The binding site on the FixG C-terminal immunoglobulin-like domain-containing protein from Erythrobacteraceae poses a problem of mixed chemistry. Its strands display hydrophobic side chains beside arginines, so an antibody must cover a greasy surface while accommodating charges that are costly to remove from water. Every structure and binding effect described here is computed, not measured.

Target: MAVGLGPLEKSGTTASERKGLYLTLRNPYPGAHRFRAFVEEGSGIAAERVTILPSVSTIAPGANRRILVVVDGLVPGEEVRFRLCAERIEERRVSVHARVCSKLGVRRLRSAR

Starting antibody Fv: VH: QVQLQESGAGLVKPSETLSLTCGVAGGSISGQLWSWIRQPPGKGLEWIGEIFGPGVRNYNPSLKSRVTISVDTSKSQFSLKLSSVTAADTAVYYCARESNTASAFNYFDYWGQGTLVTVSS VL: DIQMTQSPSILSASVGDRVTITCRASQSSSAIVAWYQQKPGKAPTLVIYDNSNLASGVPSRFSGTESGTEFTLTISSLQPDDFATYYCQQANMQSFTFGQGTKLEIK

This is the structural model for those sequences.
Amino acid sequence: MAVGLGPLEKSGTTASERKGLYLTLRNPYPGAHRFRAFVEEGSGIAAERVTILPSVSTIAPGANRRILVVVDGLVPGEEVRFRLCAERIEERRVSVHARVCSKLGVRRLRSAR
Amino acid sequence: QVQLQESGAGLVKPSETLSLTCGVAGGSISGQLWSWIRQPPGKGLEWIGEIFGPGVRNYNPSLKSRVTISVDTSKSQFSLKLSSVTAADTAVYYCARESNTASAFNYFDYWGQGTLVTVSS
Amino acid sequence: DIQMTQSPSILSASVGDRVTITCRASQSSSAIVAWYQQKPGKAPTLVIYDNSNLASGVPSRFSGTESGTEFTLTISSLQPDDFATYYCQQANMQSFTFGQGTKLEIK
Repeated sequence: MAVGLGPLEKSGTTASERKGLYLTLRNPYPGAHRFRAFVEEGSGIAAERVTILPSVSTIAPGANRRILVVVDGLVPGEEVRFRLCAERIEERRVSVHARVCSKLGVRRLRSAR
Repeated sequence: QVQLQESGAGLVKPSETLSLTCGVAGGSISGQLWSWIRQPPGKGLEWIGEIFGPGVRNYNPSLKSRVTISVDTSKSQFSLKLSSVTAADTAVYYCARESNTASAFNYFDYWGQGTLVTVSS
Repeated sequence: DIQMTQSPSILSASVGDRVTITCRASQSSSAIVAWYQQKPGKAPTLVIYDNSNLASGVPSRFSGTESGTEFTLTISSLQPDDFATYYCQQANMQSFTFGQGTKLEIK
């Protein structure tokens, strides 16, 4: 059983400097646990350009929590691809790295002229 | 604390556009999710949609084709437009803030007092 | 879409009673559930969030529990201020869904 993060691939376009993508984070485990979501280092975007709401969540067994991923600072014509990952926080002692990542893409439309 | 206040016309003709504004005081409008929720007289609550900045909107699928939610950060306001209204759109309209703490996301922690909008010919 | 079905629609009770209101989700994936209290002519106010956490200022006689797809609001000793309409609410991936409401009225 692994952390659920869906969809595993998602993209979107915007006419503005900002684009949001909704993902679902699921706790497949029998107990309540804490999870974090984060931008994978080196995956294509500086982490400060990305807001994750929420970036840490406690999720009941078998439950889902919606998360919103917002990319900011887009310039006209810019396309960004990166990975957003989620993992269970308390697994550090067990040394099980059951992370899952979604491939996200956002593009800002070029200005019409 | 955060205070929300709805304003706009209380009477709208059928087929026209319902337009409301929510003023936000006592907190920043930026960095928060803001929603519109309605309640027909004597009936339950229906979520209309939410906004986080100009590029991030999410609408109730049953209303999506008729809904526009906007934010004006300089005026600390967000707004609702609902087009092509009928008598079924008569309701008390609330603006609300969605909680964004890591432990309490997905519920509405502040509500406006509500404003009745009647759709009548 | 996940629908939330509340029961009962109307509950008559006396001060001091223990009352229970149930909300059932239409799908097996558990949601995060909140409960709201609404008095006539007023906006809803939050009572319970994340299934079982009391909102600020809510008396300890209120409690929330979950079991599978079933969520329960309990008032352990009903007070006059508790007569109101109660709504459950949950979020799925794309929207928020409210139950149809339970009117708690004086017997």

Numbering is sequential along each chain. Antibody residues are marked heavy or light, and all others belong to the target.

At the start, heavy Phe52 covers target Leu53, Leu68 and Val70. Heavy Glu50 and heavy Glu98 form salt bridges with Arg66, and light Asp50 pairs with Arg65. Each trial mutates the baseline, the best design so far.

## Trial 1: heavy 55, light 30

Heavy G55R replaces a glycine that grazes Ser16 and Arg18, and light S30F a serine that skims Gly62, Ala63 and Asn64. The variant is predicted to bind far worse and is dropped. No reliable pose emerges, but repulsion from Arg18 and crowding by the new ring are plausible causes.

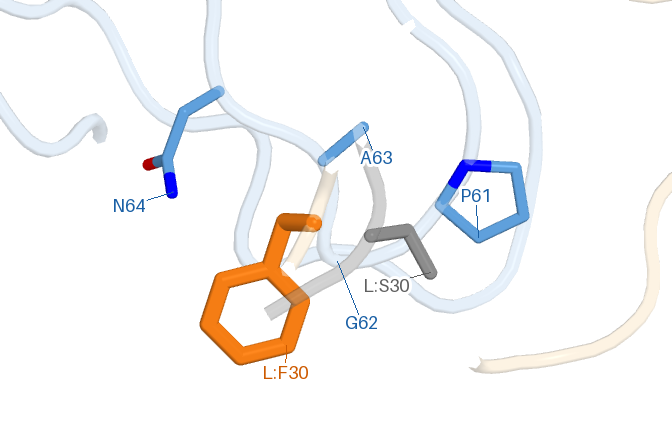
Light S30F overlaid on the baseline pose near target Pro61 to Asn64, with the old side chain gray, the new orange and target residues blue. In every panel, a dashed line is a polar contact in that particular model; the text goes by what most predictions agree on, which may be fewer bonds.

## Trial 2: heavy 102, light 50

Heavy A102S adds a hydroxyl to an alanine resting on target Val56, while light D50E lengthens the partner of Arg65. The pair underperforms in silico, and the baseline stands. Its contacts are uncertain, though even a charge-preserving mutation may misalign a salt bridge.

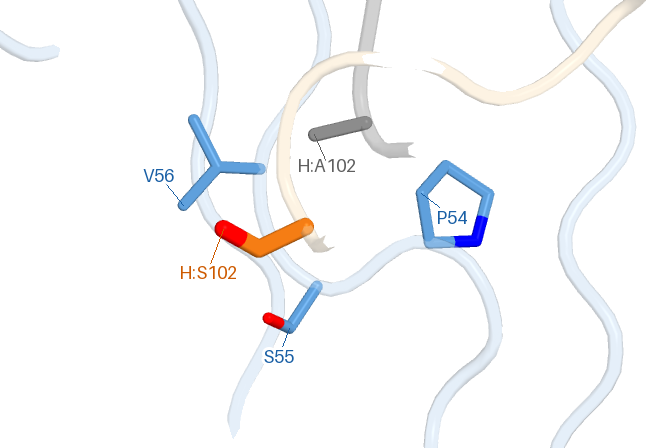
Heavy A102S beside target Pro54, Ser55 and Val56.

## Trial 3: asparagines and serines

Heavy N58D alters a residue lying against Tyr22, and heavy N106D one that brushes Arg65 and Arg66. Light S29L and S30G replace serines at the fringe of Asn64. The set is computed to be unfavorable and is discarded. With no dependable pose, contacts cannot explain why.

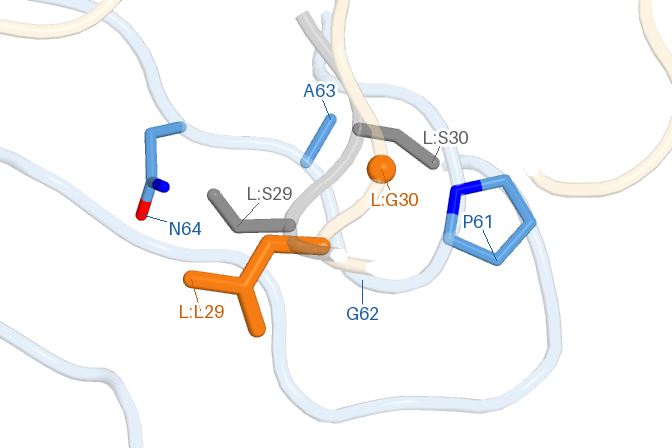
Light S30G and S29L overlaid on the baseline pose near target Pro61 to Asn64.

## Trial 4: heavy 50 and 105

Heavy E50R reverses a charge that pairs with Arg66 and hydrogen-bonds to Tyr22. Heavy F105M replaces a residue that meets target Pro54 and makes a backbone hydrogen bond to Arg65. Together they are predicted to destabilize the complex greatly, and neither is kept. The pose is unresolved, but an arginine facing Arg66 probably turns attraction into repulsion.

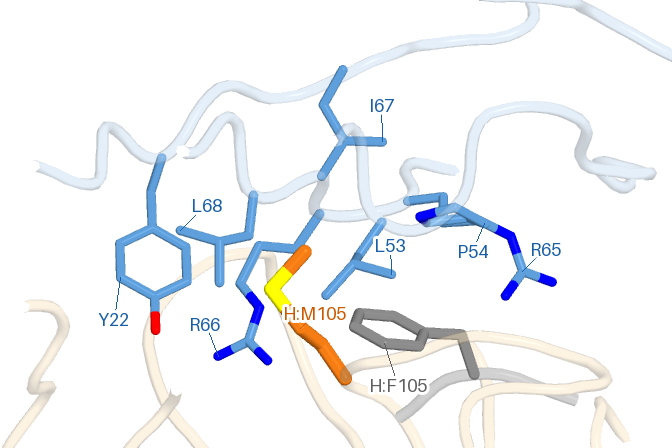
Heavy F105M overlaid on the baseline pose near target Pro54, Arg65 and Arg66.

## Trial 5: heavy 53, light 30

Heavy G53D changes a glycine in faint contact with Arg18, and light S30L the serine skimming Gly62 to Asn64. Predicted binding is worse, so the baseline holds. The variant cannot be placed reliably, and either position may lack room for a larger residue.

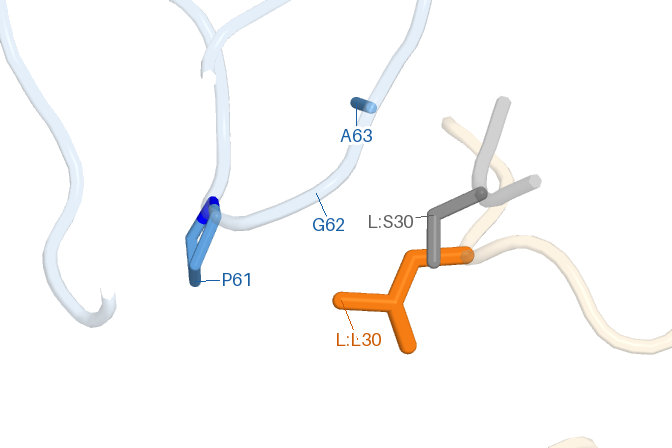
Light S30L beside target Pro61, Gly62 and Ala63.

## Trial 6: light 93 and 94

Light M93E replaces a methionine that grazes Tyr22, Thr24 and Arg66, and light Q94E a glutamine that just reaches Lys10. This design outperforms the baseline in silico and replaces it. Both glutamates form salt bridges with Lys10. Pairing that lysine likely explains the gain, although their contributions cannot be separated.

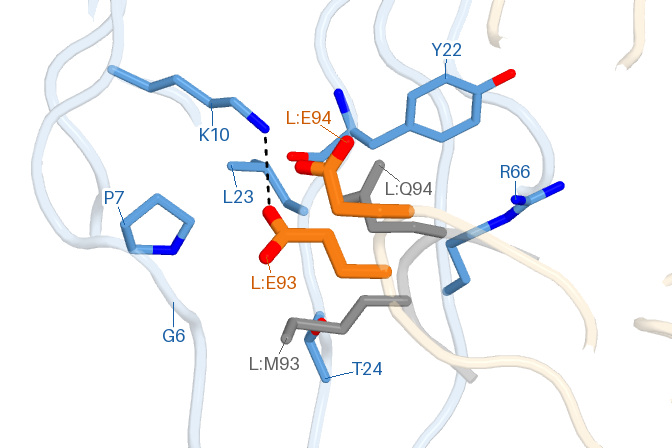
Light M93E and Q94E near target Lys10, Tyr22, Thr24 and Arg66.

## Trial 7: heavy 52 and 102, light 92 and 96

Heavy F52A removes the ring covering Leu53, Leu68 and Val70, and heavy A102Y enlarges a residue now bonded backbone to backbone with Thr58. Light N92Q and F96D change residues that respectively brush and press against Arg66. The combination is computed to be highly unfavorable and is set aside. No trustworthy pose results, but lost aromatic packing is a reasonable suspect.

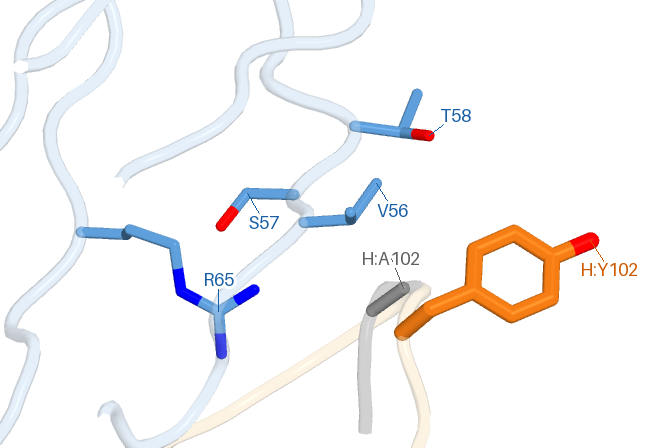
Heavy A102Y overlaid on the baseline pose near target Val56, Ser57 and Thr58.

## Trial 8: heavy 33, light 93

Heavy L33Y enlarges a leucine in marginal contact with Tyr22 and Leu68, while light E93M withdraws a partner of Lys10. The variant underperforms by a wide margin in silico and is dropped. Its geometry is uncertain. The tyrosine may crowd the interface, and the reversion's share is unknown.

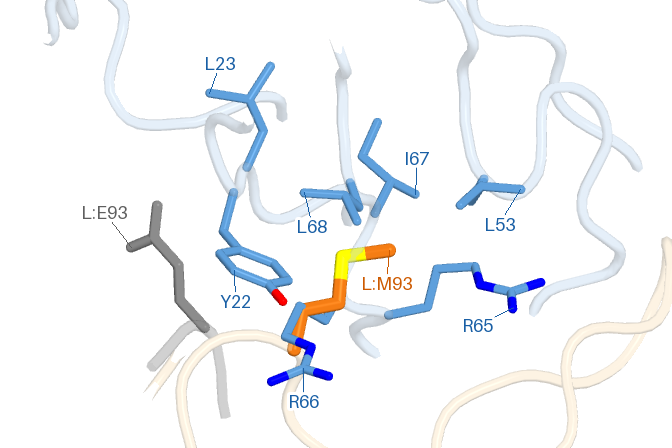
Light E93M overlaid on the baseline pose, with target Tyr22, Leu23 and Arg66.

## Trial 9: heavy 53, 98 and 105, light 96

Heavy G53P stiffens the backbone near Arg18, and heavy E98L removes a salt bridge to Arg66. Heavy F105H and light F96N replace rings lying on Arg65 and Arg66, respectively. Far worse binding is predicted, leaving the baseline unchanged. No pose is dependable, but the arginines plausibly lose both charge compensation and cover.

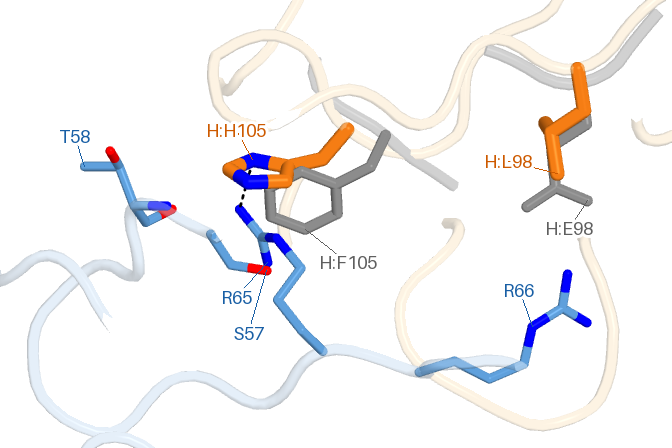
Heavy F105H and E98L near target Ser57, Thr58, Arg65 and Arg66.

## Trial 10: heavy 100, light 93

Heavy N100W replaces an asparagine at the edge of target Leu53 and Pro54, and light E93F a glutamate paired with Lys10. These mutations are predicted to destabilize the complex severely and are discarded. The new contacts are unresolved, and the rings may simply be too bulky.

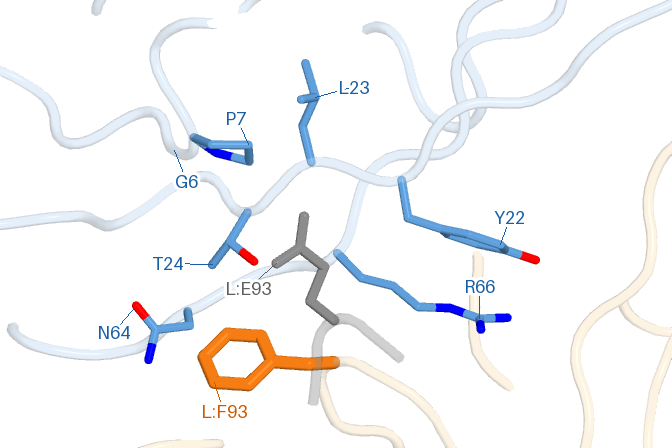
Light E93F near target Pro7, Tyr22, Leu23 and Thr24.

## Trial 11: heavy 52 and 102

Heavy F52Y adds a hydroxyl to the ring on Leu53, Leu68 and Val70. Heavy A102E introduces an acid where the backbone bonds to Thr58. The pair is predicted to bind better and joins the baseline.

Heavy Tyr52 retains the hydrophobic contacts. Heavy Glu102 keeps the backbone bond, forms a salt bridge with Arg34, lies along target Val56 and Ser57, and adds a hydrogen bond to Thr58. These contacts suggest a benefit from the glutamate, but the tyrosine may also contribute.

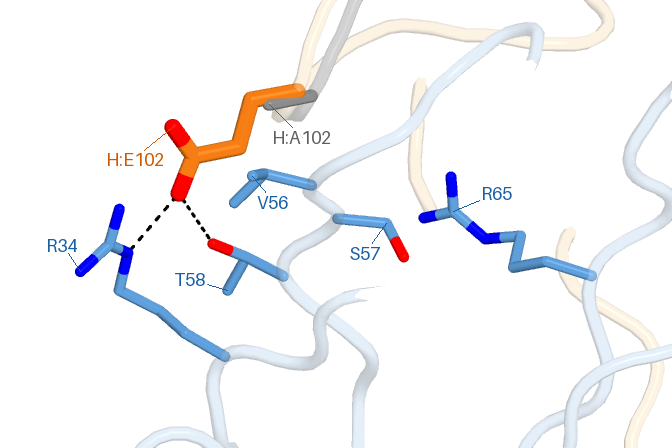
Heavy A102E among target Arg34, Val56, Ser57 and Thr58.

## Trial 12: heavy 55 and 57, light 51 and 93

Heavy G55D replaces a glycine grazing Thr14, Ser16 and Arg18. Heavy R57T and light N51T alter residues without lasting target contacts. Light E93M removes a glutamate that by now only brushes Pro7, Thr24 and Arg66. The set is computed to be favorable, and all four are carried forward.

Heavy Asp55 hydrogen-bonds to Ser16 and pairs with Arg18, while light Met93 settles on Tyr22 and Leu23. Heavy Pro54 gains contact with Arg18, heavy Val56 leaves Gly20 and Leu68, and neither threonine engages the target. The design plausibly profits from giving up an unpaired acid and gaining a paired one.

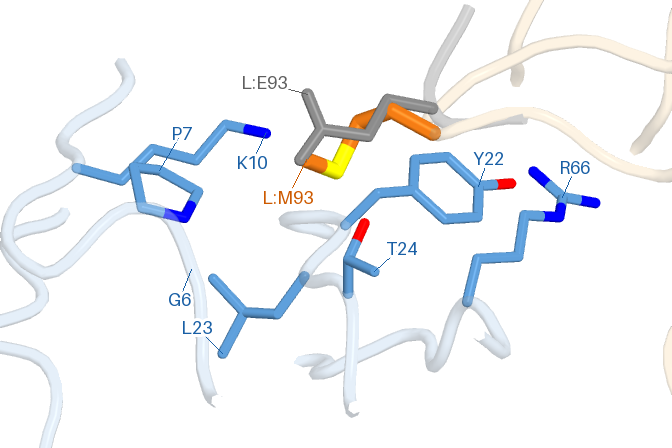
Light E93M near target Lys10, Tyr22, Leu23 and Thr24.

## Trial 13: heavy 33 and 55

Heavy L33N puts a polar group in place of a leucine touching Leu68, and heavy D55A deletes the carboxylate holding Ser16 and Arg18. In silico, the variant greatly underperforms and is not kept. It has no reliable pose, but losing either interaction could be costly.

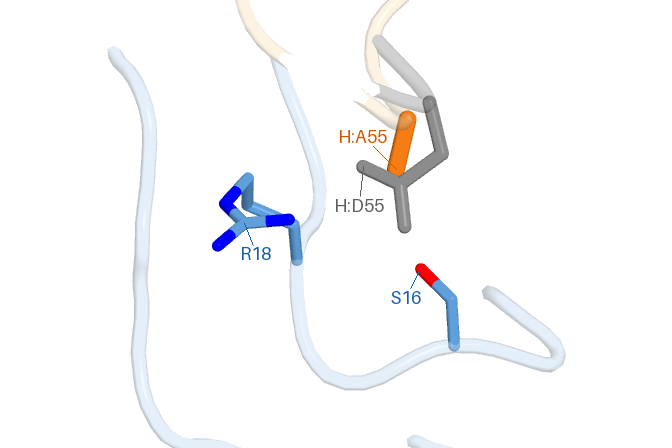
Heavy D55A overlaid on the baseline pose beside target Ser16 and Arg18.

## Trial 14: heavy 54 and 105, light 31 and 93

Heavy P54T changes the proline against Arg18, and heavy F105V the residue spanning target Pro54, Ser57 and Arg65. Light A31I alters a position without steady contact, and light M93E the methionine on Tyr22 and Leu23. The result is computed to be strongly unfavorable, so the baseline stays.

Heavy Val105 retains only target Pro54, losing the backbone bond to Arg65. Heavy Thr54 and light Glu93 make only glancing contacts, and light Ile31 no lasting ones. These losses seem to outweigh a new backbone hydrogen bond from light Asn92 to Arg66.

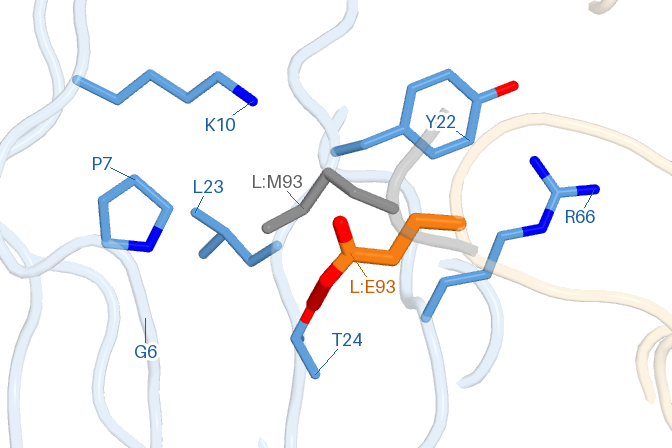
Light M93E near target Tyr22, Leu23, Thr24 and Arg66.

## Trial 15: heavy 52, light 30

Heavy Y52F removes the hydroxyl from the ring on the hydrophobic patch. Light S30R replaces a serine that now rests on Ala63 and hydrogen-bonds to Arg26 and the backbones of Gly62 and Asn64. The variant is predicted to bind much worse and is dropped.

The pose shifts, and light Arg30 holds only Gly62. Heavy Phe52 loses Leu68, light Met93 loses Tyr22, and heavy Glu102 gives up a hydrogen bond to Thr58. A long cation near Arg26 may disrupt the serine's network, though neither mutation is tested alone.

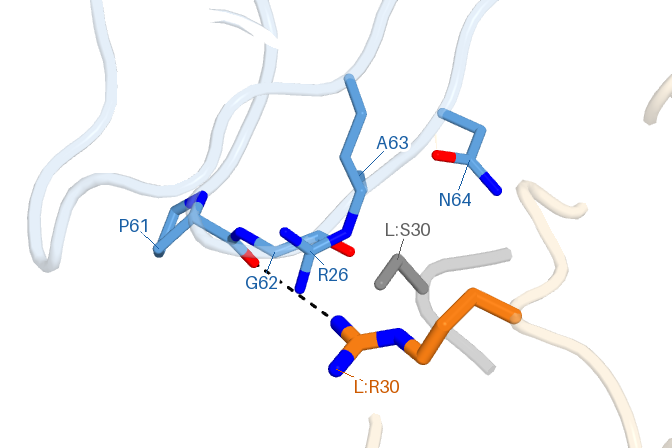
Light S30R beside target Arg26 and Pro61 to Asn64.

## Trial 16: heavy 56 and 106

Heavy V56A trims a valine against Arg18, and heavy N106Y replaces an asparagine hydrogen-bonded to the backbone of Arg66. Marked destabilization of the complex is predicted, and the baseline remains.

In a shifted pose, heavy Tyr106 lies on Arg65 and heavy Ala56 only skims Gly20, Tyr22 and Leu68. Heavy Asp55 trades its Arg18 salt bridge for a hydrogen bond to Thr14, while heavy Glu102 loses Ser57 and its backbone bond to Thr58. Local changes in size appear to displace distant contacts.

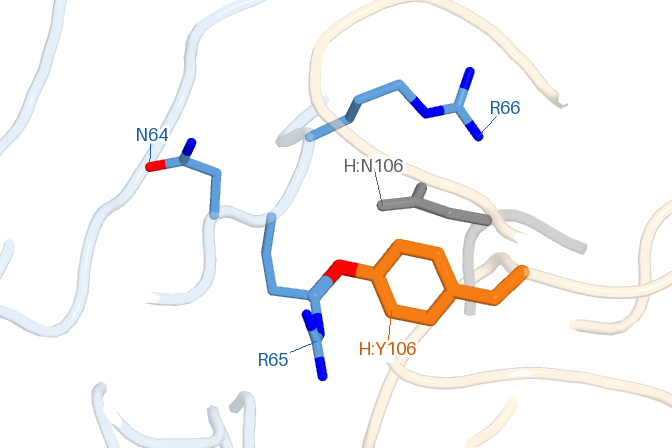
Heavy N106Y beside target Asn64, Arg65 and Arg66.

## What the target wants

The best design comes from trial 12 and is predicted to bind far better than the start. It carries heavy F52Y, G55D, R57T and A102E, with light N51T and Q94E.

Final design: VH: QVQLQESGAGLVKPSETLSLTCGVAGGSISGQLWSWIRQPPGKGLEWIGEIYGPDVTNYNPSLKSRVTISVDTSKSQFSLKLSSVTAADTAVYYCARESNTESAFNYFDYWGQGTLVTVSS VL: DIQMTQSPSILSASVGDRVTITCRASQSSSAIVAWYQQKPGKAPTLVIYDTSNLASGVPSRFSGTESGTEFTLTISSLQPDDFATYYCQQANMESFTFGQGTKLEIK

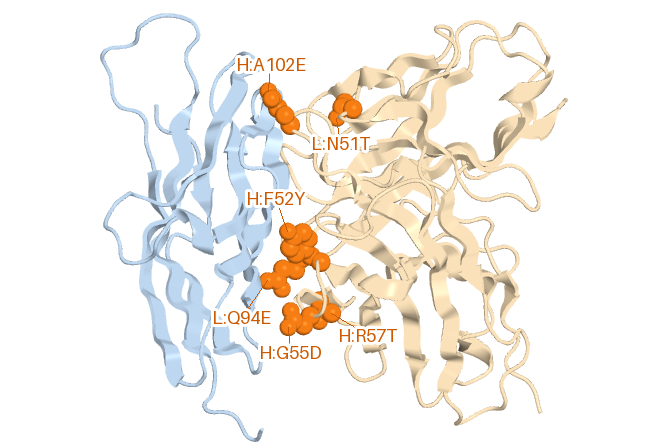
The final complex, with the target pale blue, the antibody pale orange and side chains that differ from the start as orange spheres.

The predictions favor acids placed within reach of a positive charge: heavy 50 and 98 for Arg66, heavy 55 for Arg18, heavy 102 for Arg34, light 50 for Arg65 and light 94 for Lys10. They also favor an aromatic ring at heavy 52 over Leu53, Leu68 and Val70, with leucine at heavy 33, methionine at light 93, and phenylalanines at heavy 105 and light 96 against the arginines. Compact polar residues at light 30 and heavy 106 bond to the target's backbone.

Because the mutations come in groups, individual preferences remain inferences. The predictions argue against placing positive charges near the target's arginines, shrinking the hydrophobic contacts, or adding bulk where a small residue already makes hydrogen bonds.